Much of this site on a carbon-nitrogen hydrolase of the nitrilase family, from Enterobacter hormaechei, consisted of strands bearing greasy side chains, bordered by loops rich in polar groups. A nanobody had to cover the first kind of surface while accommodating the second. All structures here were computed, and the effect of each change was inferred from those predictions, never measured.

Target: MSRWTIAAAQYAPRHNCVDEHVKHHLHFIAEAASHGCDLVVFPELSLTGPGGTTLPPPPDDLQLAPLLHAAQSRFITVIAGITLQQQKGLALFTPNLSTIWHSTQCNGAGDKPGNDRLTIVD

Starting nanobody: EVQLVESGGGLVQPGGSLRLSCAASGVTSSNNIMGWFRQAPGKGREFVATHLPIFGFRRTNYADSVKGRFTISRDNAGNSVYLQMNSLRAEDTAVYYCLFIEIFIGSTVRIIDYWGQGTQVTVSS

The predicted pose of the binder on its target:
């Protein structure tokens, strides 16, 4: 296989609970994997939603475990938006790790709301 | 705007080695991927290798055709990427392009790719 492909998931959280957002992410991950993508990237707060006047609490890693399992079983890396103690963060799910990594380094400049879609950059 | 400068190509005998370099300038994103693609005459562009240093977590990916022979690496500043090519074969003959991908993660995801001008690698006896 001579391609390495990145998918950008344009996903607007529905203010649902984390478990519902996880289900949506699993569908995007499956679609990206079906296109042979090696990496799928979700927007900030894609898993936890924007919250109200304050950021939502950090998600429980147990709630996120299905995403780690999907990354492992489909051999795809996933970057998704979460909340980390009153600030925006990113969760990393990779085929090669048995744990979920978290980071506060999500200083992106995305500024356009959009409909759900998957954009593939080859 | 990101600009890429490749170097290190040339003519080498089968079994030989070359090291390619690519330097990026004008980088604005802290989330970026560097890598290499190649294109042989009359063929489409083919993935070679990527280096992903996101979250301080280093990940490298290789095309099956180069695994075990090529090694991608990146300097401490993260603005230069190298491809060490060992045990070269005739089928490795191609123009090698440096790839730089900026990833912007906000309310949407925006991905911008930049390509170098290419450096010729020729493996011939």
């Amino acid at each position: 296989m001579s391609r390495w492909t990145i998918a950008a998931a344009q996903y607007a959280p529905r203010h649902n609970c984390v478990d519902e957002h996880v289900k949506h992410h699993l569908h995007f991950i499956a679609e990206a994997a079906s296109h042979g993508c090696d990496l799928v990237v979700f927007p900030e707060l894609s898993l936890t939603g924007p919250g109200g006047t304050t950021l939502p609490p950090p998600p429980d890693d147990l709630q996120l475990a299905p995403l780690l399992h999907a990354a492992q079983s489909r051999f795809i890396t996933v970057i998704a938006g979460i909340t980390l103690q009153q600030q925006k963060g990113l969760a990393l799910f990779t085929p090669n790790l048995s744990t979920i990594w978290h980071s506060t380094q999500c200083n992106g400049a995305g500024d356009k709301p959009g409909n759900d879609r998957l954009t593939i950059v080859d | 705007e990101v600009q890429l400068v490749e170097s290190g190509g040339g003519l080498v005998q089968p079994g030989g080695s070359l090291r390619l370099s690519c330097a990026a300038s004008g980088v604005t994103s802290s989330n970026n991927i560097m890598g290499w693609f190649r294109q042989a005459p009359g063929k489409g562009r083919e993935f070679v290798a990527t280096h992903l240093p996101i979250f301080g977590f280093r990940r490298t990916n290789y095309a099956d055709s180069v695994k075990g022979r090529f090694t991608i690496s990146r300097d401490n500043a993260g603005n230069s990427v190298y491809l060490q090519m060992n045990s070269l074969r005739a089928e490795d003959t191609a123009v090698y392009y440096c790839l730089f991908i900026e990833i912007f993660i906000g309310s949407t995801v925006r991905i911008i790719d930049y390509w170098g001008q290419g450096t010729q690698v020729t493996v011939s006896s």

Numbering runs sequentially along each chain, with no antibody scheme. Changes always belong to the binder, and the contact partners named for them belong to the target.

## Candidate 1: CDR2 and CDR3

The first candidate carried p.Pro53Leu/p.Arg58Tyr/p.Ile101Lys. In CDR2, Pro53 and Arg58 had no steady contacts, while Ile101 in CDR3 rested on the target's Ile6.

It ranked higher than the start and became the running best. Lys101 still lay against Ile6, plausibly through its hydrocarbon stem, and the other two positions remained unengaged. No single change could be credited.

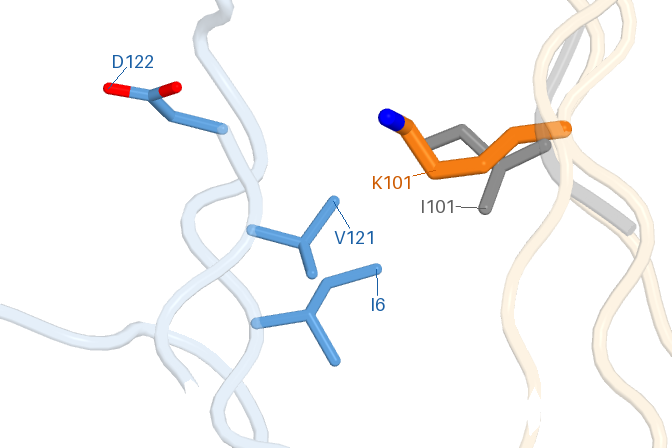
p.Ile101Lys beside target Ile6, Val121 and Asp122, with the old side chain gray, the new one orange and target residues blue. Throughout, dashed lines are the polar contacts of just the one model drawn; some don't hold up in repeat predictions, and the text doesn't count them.

## Candidate 2: three hydrophobic residues

Next came p.Ile54Arg/p.Phe55Ser/p.Val109Gln. Ile54 had touched the target's Ile79, and Phe55 its Leu90. Val109, in CDR3, had nestled among Ala8, Val41, Phe42 and Pro43, with a backbone hydrogen bond to Gln10.

Predicted binding was far weaker, and no reliable pose emerged. Making three greasy contacts polar at once probably removed too much packing.

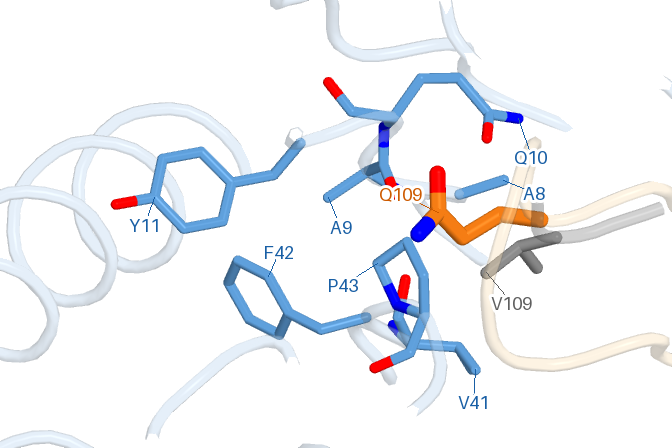
p.Val109Gln, laid onto the earlier design's pose, near target Ala8, Gln10, Val41, Phe42 and Pro43.

## Candidate 3: late CDR3

In p.Ser107Ala/p.Ile111Ser, the serine had made a backbone hydrogen bond to the target's Glu44, and the isoleucine had covered Ile6 and Val121.

This ranked far lower, again without a trustworthy pose. Losing the isoleucine's hydrophobic bulk was a plausible cause, though the pair could not settle it.

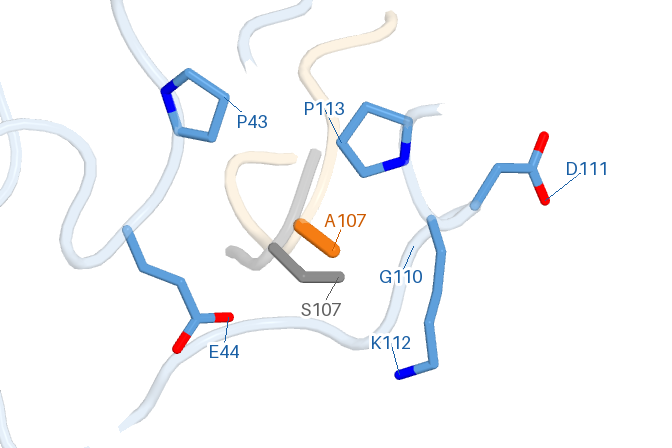
p.Ser107Ala near target Glu44, Gly110 and Asp111.

## Candidate 4: positions 55, 101 and 104

Before p.Phe55Met/p.Lys101Ile/p.Phe104His, Phe55 lay on the target's Leu90 and Lys101 on Ile6, while Phe104 had no steady partner.

The combination was predicted to be tolerated, without gain, and was set aside. Met55 reached Leu90, Leu92, Trp101 and Ser103 and formed a backbone hydrogen bond to Trp101. Ile101 touched Ile6, and His104 stayed free. The extra contacts may have been offset elsewhere.

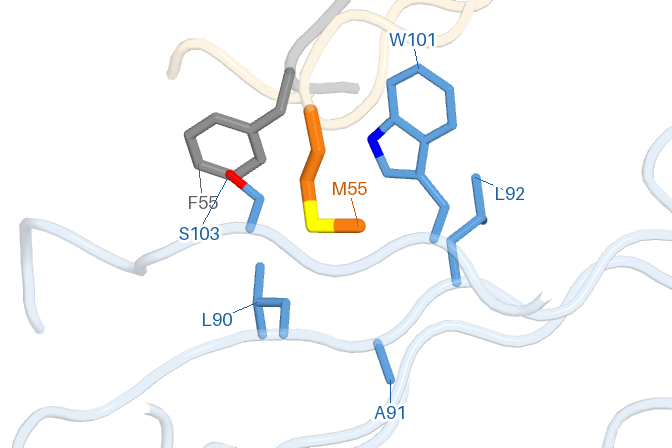
p.Phe55Met among target Leu90, Leu92, Trp101 and Ser103.

## Candidate 5: positions 107 and 110

p.Ser107Ala/p.Arg110Lys revisited the serine bonded to the target's Glu44 and swapped an arginine that lacked steady contacts.

The ranking hardly moved, so the running best stayed. Ala107 leaned on Gly110, and Lys110 found no partner. With alanine tolerated here, p.Ile111Ser became the likelier culprit in candidate 3.

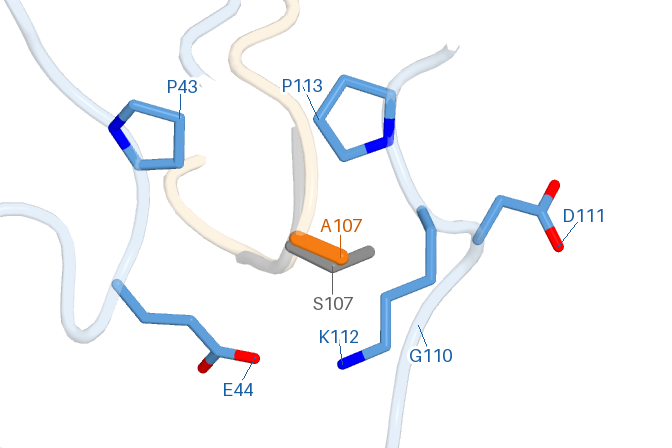
p.Ser107Ala beside target Pro43, Glu44 and Gly110.

## Candidate 6: a CDR3 glycine

p.Gly106Thr added a side chain where the binder and the target's Glu44 were hydrogen-bonded backbone to backbone.

Predicted binding was essentially unchanged, and the change was not kept. Thr106 preserved that bond, which needs no particular side chain, although the binder's Ser107 lost its own bond to Glu44.

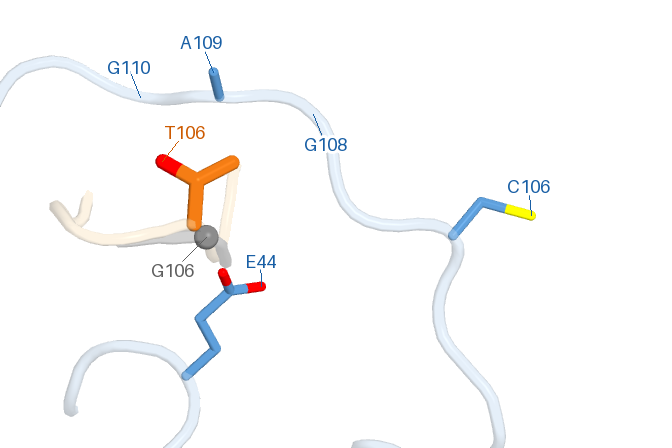
p.Gly106Thr near target Glu44, Gly108 and Ala109.

## Candidate 7: positions 52, 55 and 104

p.Leu52Ala/p.Phe55Arg/p.Phe104Tyr altered the leucine on the target's Trp4, the phenylalanine on Leu90 and the unengaged Phe104.

The set was expected to reduce affinity. Ala52 still touched Trp4, but the binder's Thr50 no longer did. Arg55 met Leu90 and Ser103 and hydrogen-bonded to the backbone of Thr104, while Tyr104 remained free. Thinner cover on Trp4, or a charge beside Leu90, may have been responsible.

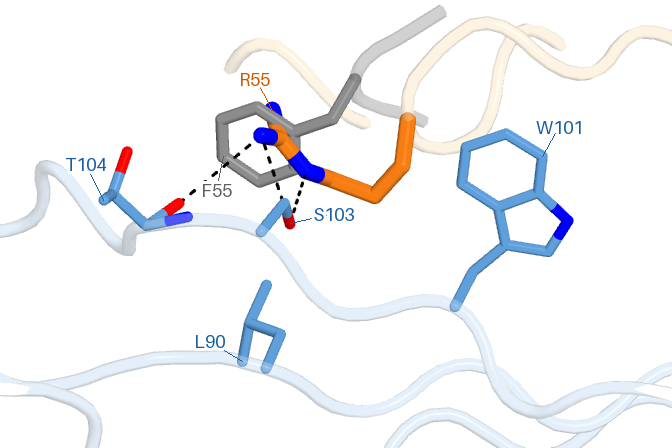
p.Phe55Arg near target Leu90, Ser103 and Thr104.

## Candidate 8: position 55 alone

Here p.Phe55Met by itself replaced the ring resting on the target's Leu90.

It was predicted to be advantageous and became the running best. Met55 spread across Leu90, Leu92, His102 and Ser103, and the binder's Ile103 gained contact with Val41. A flexible hydrophobic chain probably followed this surface better than a rigid ring. Its companions in candidate 4 had apparently masked the benefit.

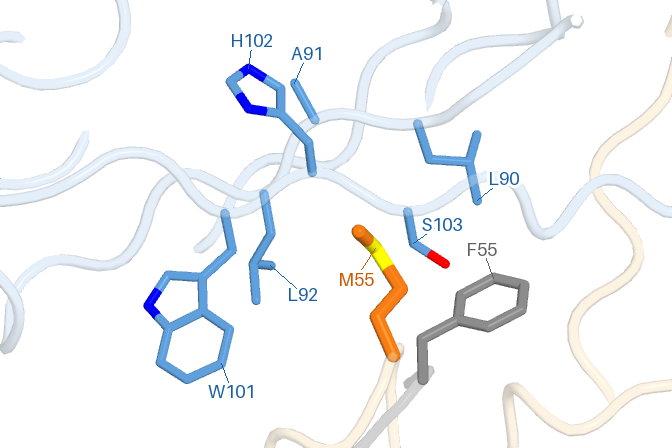
p.Phe55Met among target Leu90, Leu92, His102 and Ser103.

## Candidate 9: CDR1 and CDR3

p.Ser29Val/p.Ile105Pro paired a CDR1 residue without steady contacts with the isoleucine covering the target's Val41, Pro43 and Leu90.

It ranked about level and was not adopted. Val29 stayed free. Pro105 kept only Leu90 of those three but gained a backbone hydrogen bond with Glu44, which may have compensated.

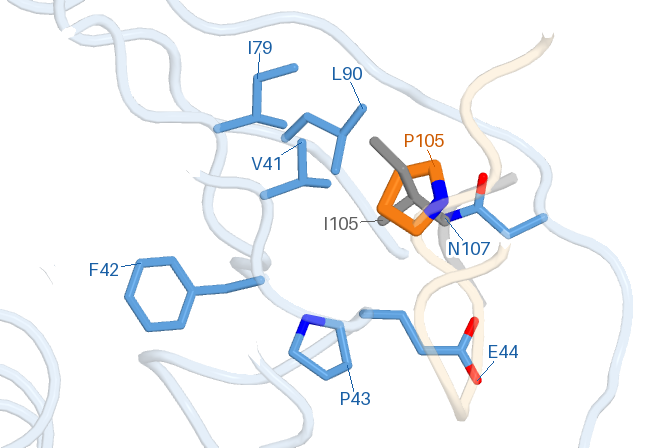
p.Ile105Pro near target Val41, Pro43, Glu44 and Leu90.

## Candidate 10: position 103

p.Ile103Tyr replaced a CDR3 side chain that sat against the target's Val41.

The change was predicted to be severely damaging, even though Tyr103 touched Ile6 and Leu39 as well as Val41. A bulky ring with a hydroxyl probably suited this aliphatic patch poorly.

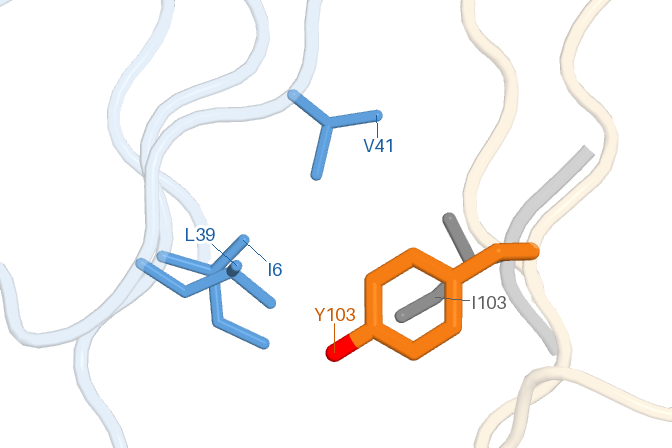
p.Ile103Tyr against target Ile6, Leu39 and Val41.

## Candidate 11: positions 59 and 104

In p.Arg59Tyr/p.Phe104Ile, the CDR2 arginine had lain against the target's Trp4, and the phenylalanine had no steady contact.

Predicted binding was stronger, giving a new running best. Tyr59 stayed on Trp4, and Ile104 just grazed Ala109. The binder's Met55 also gained Ile79, and its Phe57 gained Trp101. Aromatic packing on Trp4 may have helped, but neither change was tested alone.

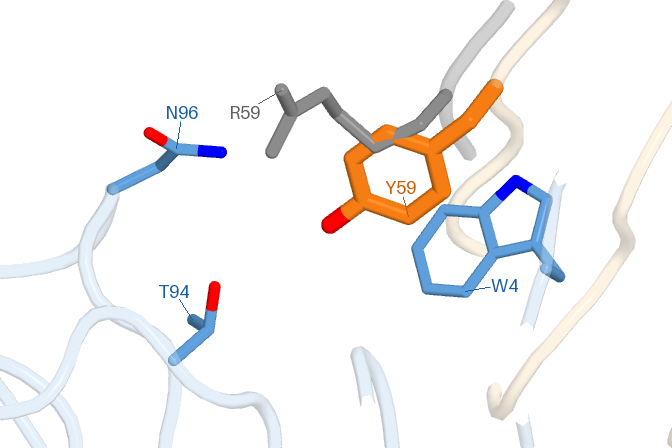
p.Arg59Tyr near target Trp4, Thr94 and Asn96.

## Candidate 12: positions 57 and 101

p.Phe57Leu/p.Lys101Ile removed a CDR2 ring touching the target's Leu92, Leu97 and Trp101, along with a lysine by then hydrogen-bonded to the backbone of Asp122.

The pair ranked much lower. Leu57 only brushed the two leucines, and Ile101 had no steady partner. Either loss could have mattered.

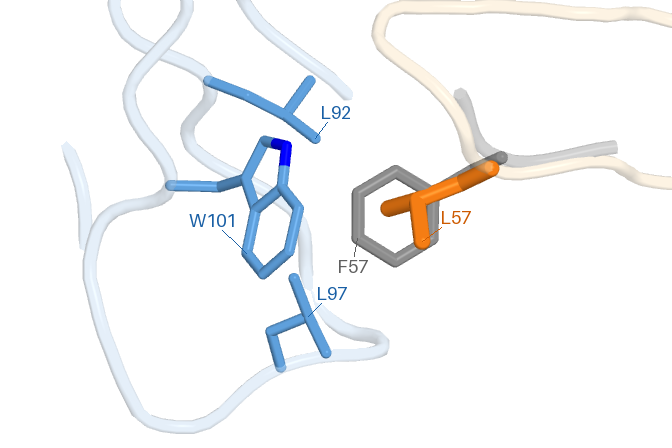
p.Phe57Leu near target Leu92, Leu97 and Trp101.

## Candidate 13: positions 55, 59 and 105

Next was p.Met55Leu/p.Tyr59Arg/p.Ile105Leu. Met55 had spanned the target's Ile79, Leu90, Ala91, Leu92 and Trp101, and Tyr59 had covered Trp4. Ile105 had touched Val41, Pro43 and Leu90, with a backbone hydrogen bond to Gln105.

Predicted binding was weaker. Leu55 reached just Leu90 and Ser103. Arg59 kept Trp4 and bonded to Asn96, while Leu105 traded Pro43 for Phe42 and Ile79. Reduced coverage at position 55 was one possible explanation.

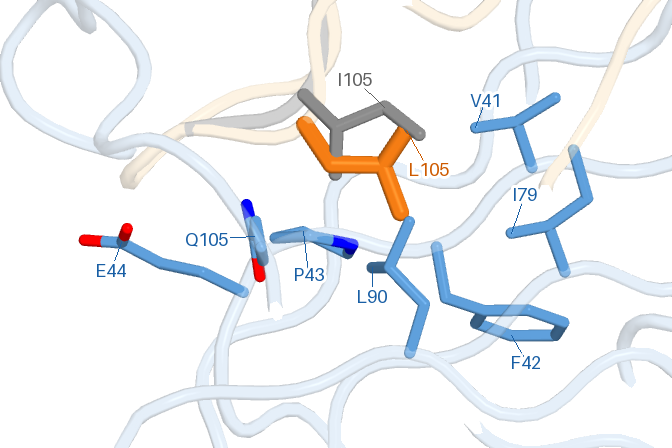
p.Ile105Leu among target Val41, Phe42, Ile79 and Leu90.

## Candidate 14: position 105 alone

p.Ile105Trp enlarged the residue seated on the target's Val41, Pro43 and Leu90.

This was expected to reduce affinity sharply. Trp105 kept those partners, added Ile79 and hydrogen-bonded to the backbone of Phe42. However, the binder's Met55 lost Ile79 and its Ile103 lost Val41, suggesting that the indole crowded out its neighbors.

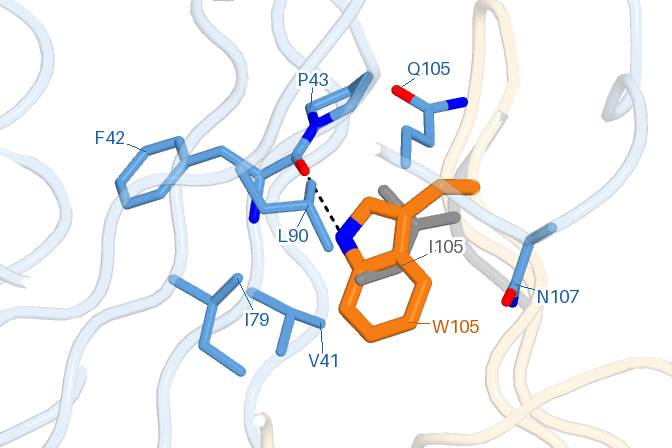
p.Ile105Trp among target Val41, Phe42, Pro43, Ile79 and Leu90.

## Candidate 15: positions 28, 101 and 110

Of the residues replaced in p.Thr28Val/p.Lys101Leu/p.Arg110Tyr, only the lysine had a steady contact, its bond to the backbone of the target's Asp122.

The candidate ranked far lower. Leu101 settled on Ile6, the other two stayed free, and the pose shifted, taking the binder's Met55 off Ile79 and Ala91. The lysine's bond may have helped hold the orientation.

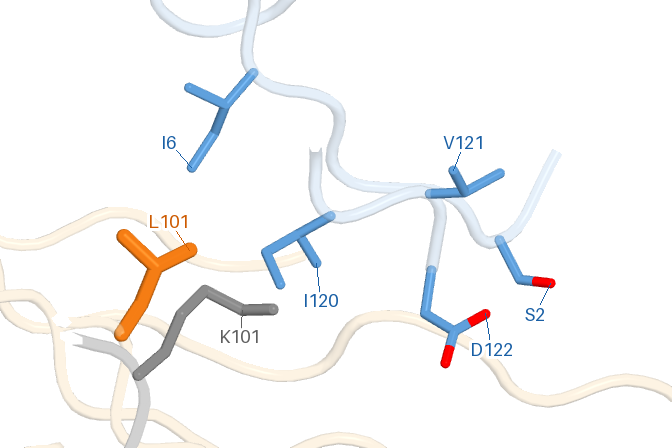
p.Lys101Leu near target Ile6, Val121 and Asp122.

## Candidate 16: position 107 alone

p.Ser107Gly trimmed a residue whose hydrogen bonds reached the target's Glu44, Ala109 and Asp111.

The change was predicted to be neutral and was not retained. Gly107 only skimmed the surrounding loops, so those bonds apparently contributed little overall.

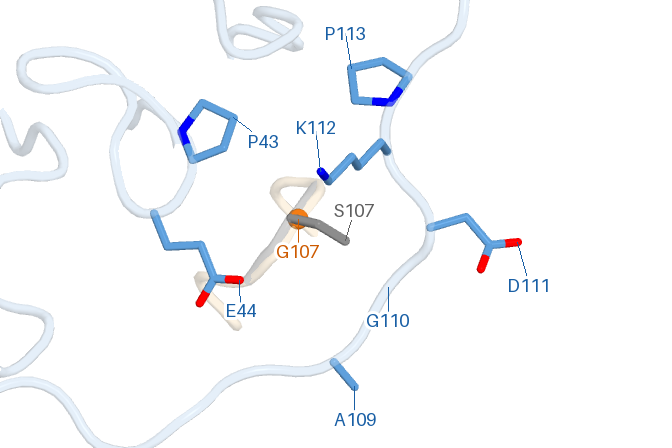
p.Ser107Gly near target Glu44, Ala109 and Asp111.

## Candidate 17: CDR1 and CDR2

p.Thr28Phe/p.Ile54Phe put rings in place of the unengaged Thr28 and of Ile54, which touched the target's Ile79.

It ranked lower. Phe28 found no partner. Phe54 kept Ile79 and reached Trp4, but the binder's Ile33 lost Trp4, perhaps displaced by the larger ring.

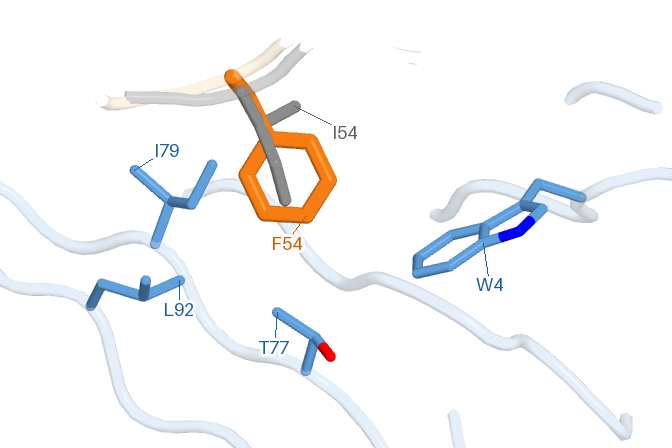
p.Ile54Phe near target Trp4 and Ile79.

## Candidate 18: positions 55, 101 and 110

p.Met55Ala/p.Lys101Ile/p.Arg110Asn replaced the methionine spanning the target's Ile79, Leu90 to Leu92 and Trp101, the lysine bonded to Asp122, and the free arginine.

Predicted binding was much weaker. Ala55 made only glancing contacts, Ile101 rested on Ile6, and Asn110 stayed free. Losing both hydrophobic cover and the lysine's bond probably contributed.

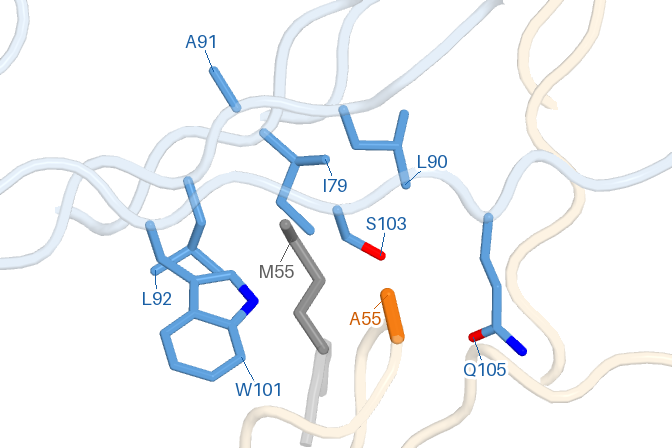
p.Met55Ala near target Ile79, Leu90, Leu92 and Trp101.

## What this target wants

Candidate 11 was the best overall, ranking far above the start with a confidently predicted interface. It carried p.Pro53Leu/p.Phe55Met/p.Arg58Tyr/p.Arg59Tyr/p.Ile101Lys/p.Phe104Ile.

Final nanobody: EVQLVESGGGLVQPGGSLRLSCAASGVTSSNNIMGWFRQAPGKGREFVATHLLIMGFYYTNYADSVKGRFTISRDNAGNSVYLQMNSLRAEDTAVYYCLFKEIIIGSTVRIIDYWGQGTQVTVSS

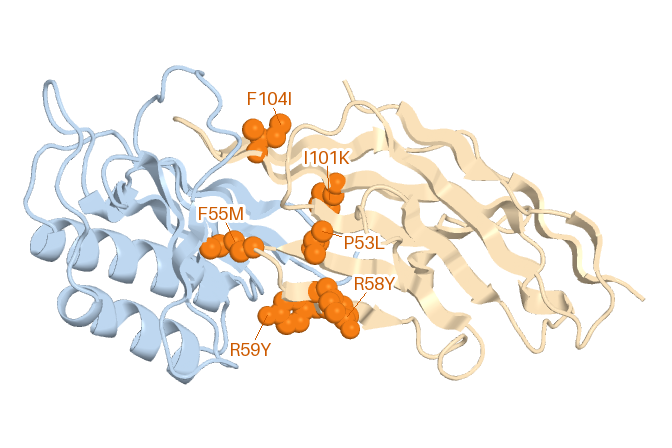
The final complex, with the target pale blue, the binder pale orange and side chains that differ from the start as orange spheres.

The predictions favored closely fitted hydrophobic cover on the target's strands. In the binder's CDR2, that meant flexible Met55 over the Leu90 patch, with Ile54, Phe57 and Tyr59 retained on Ile79, Leu92 and Trp4, respectively. In CDR3, it meant compact aliphatic residues: Ile103, Ile105 and Val109 around the target's Val41, and Ile111 on Ile6 and Val121. The binder's Lys101, bonded to the Asp122 backbone, also looked worth keeping, although it was never changed alone. Binder positions 106 and 107, facing the target's loops, tolerated small substitutions.

The predictions disfavored large aromatics at binder positions 103 and 105, even when these added contacts, and combinations that shrank the hydrophobic anchors or made them polar.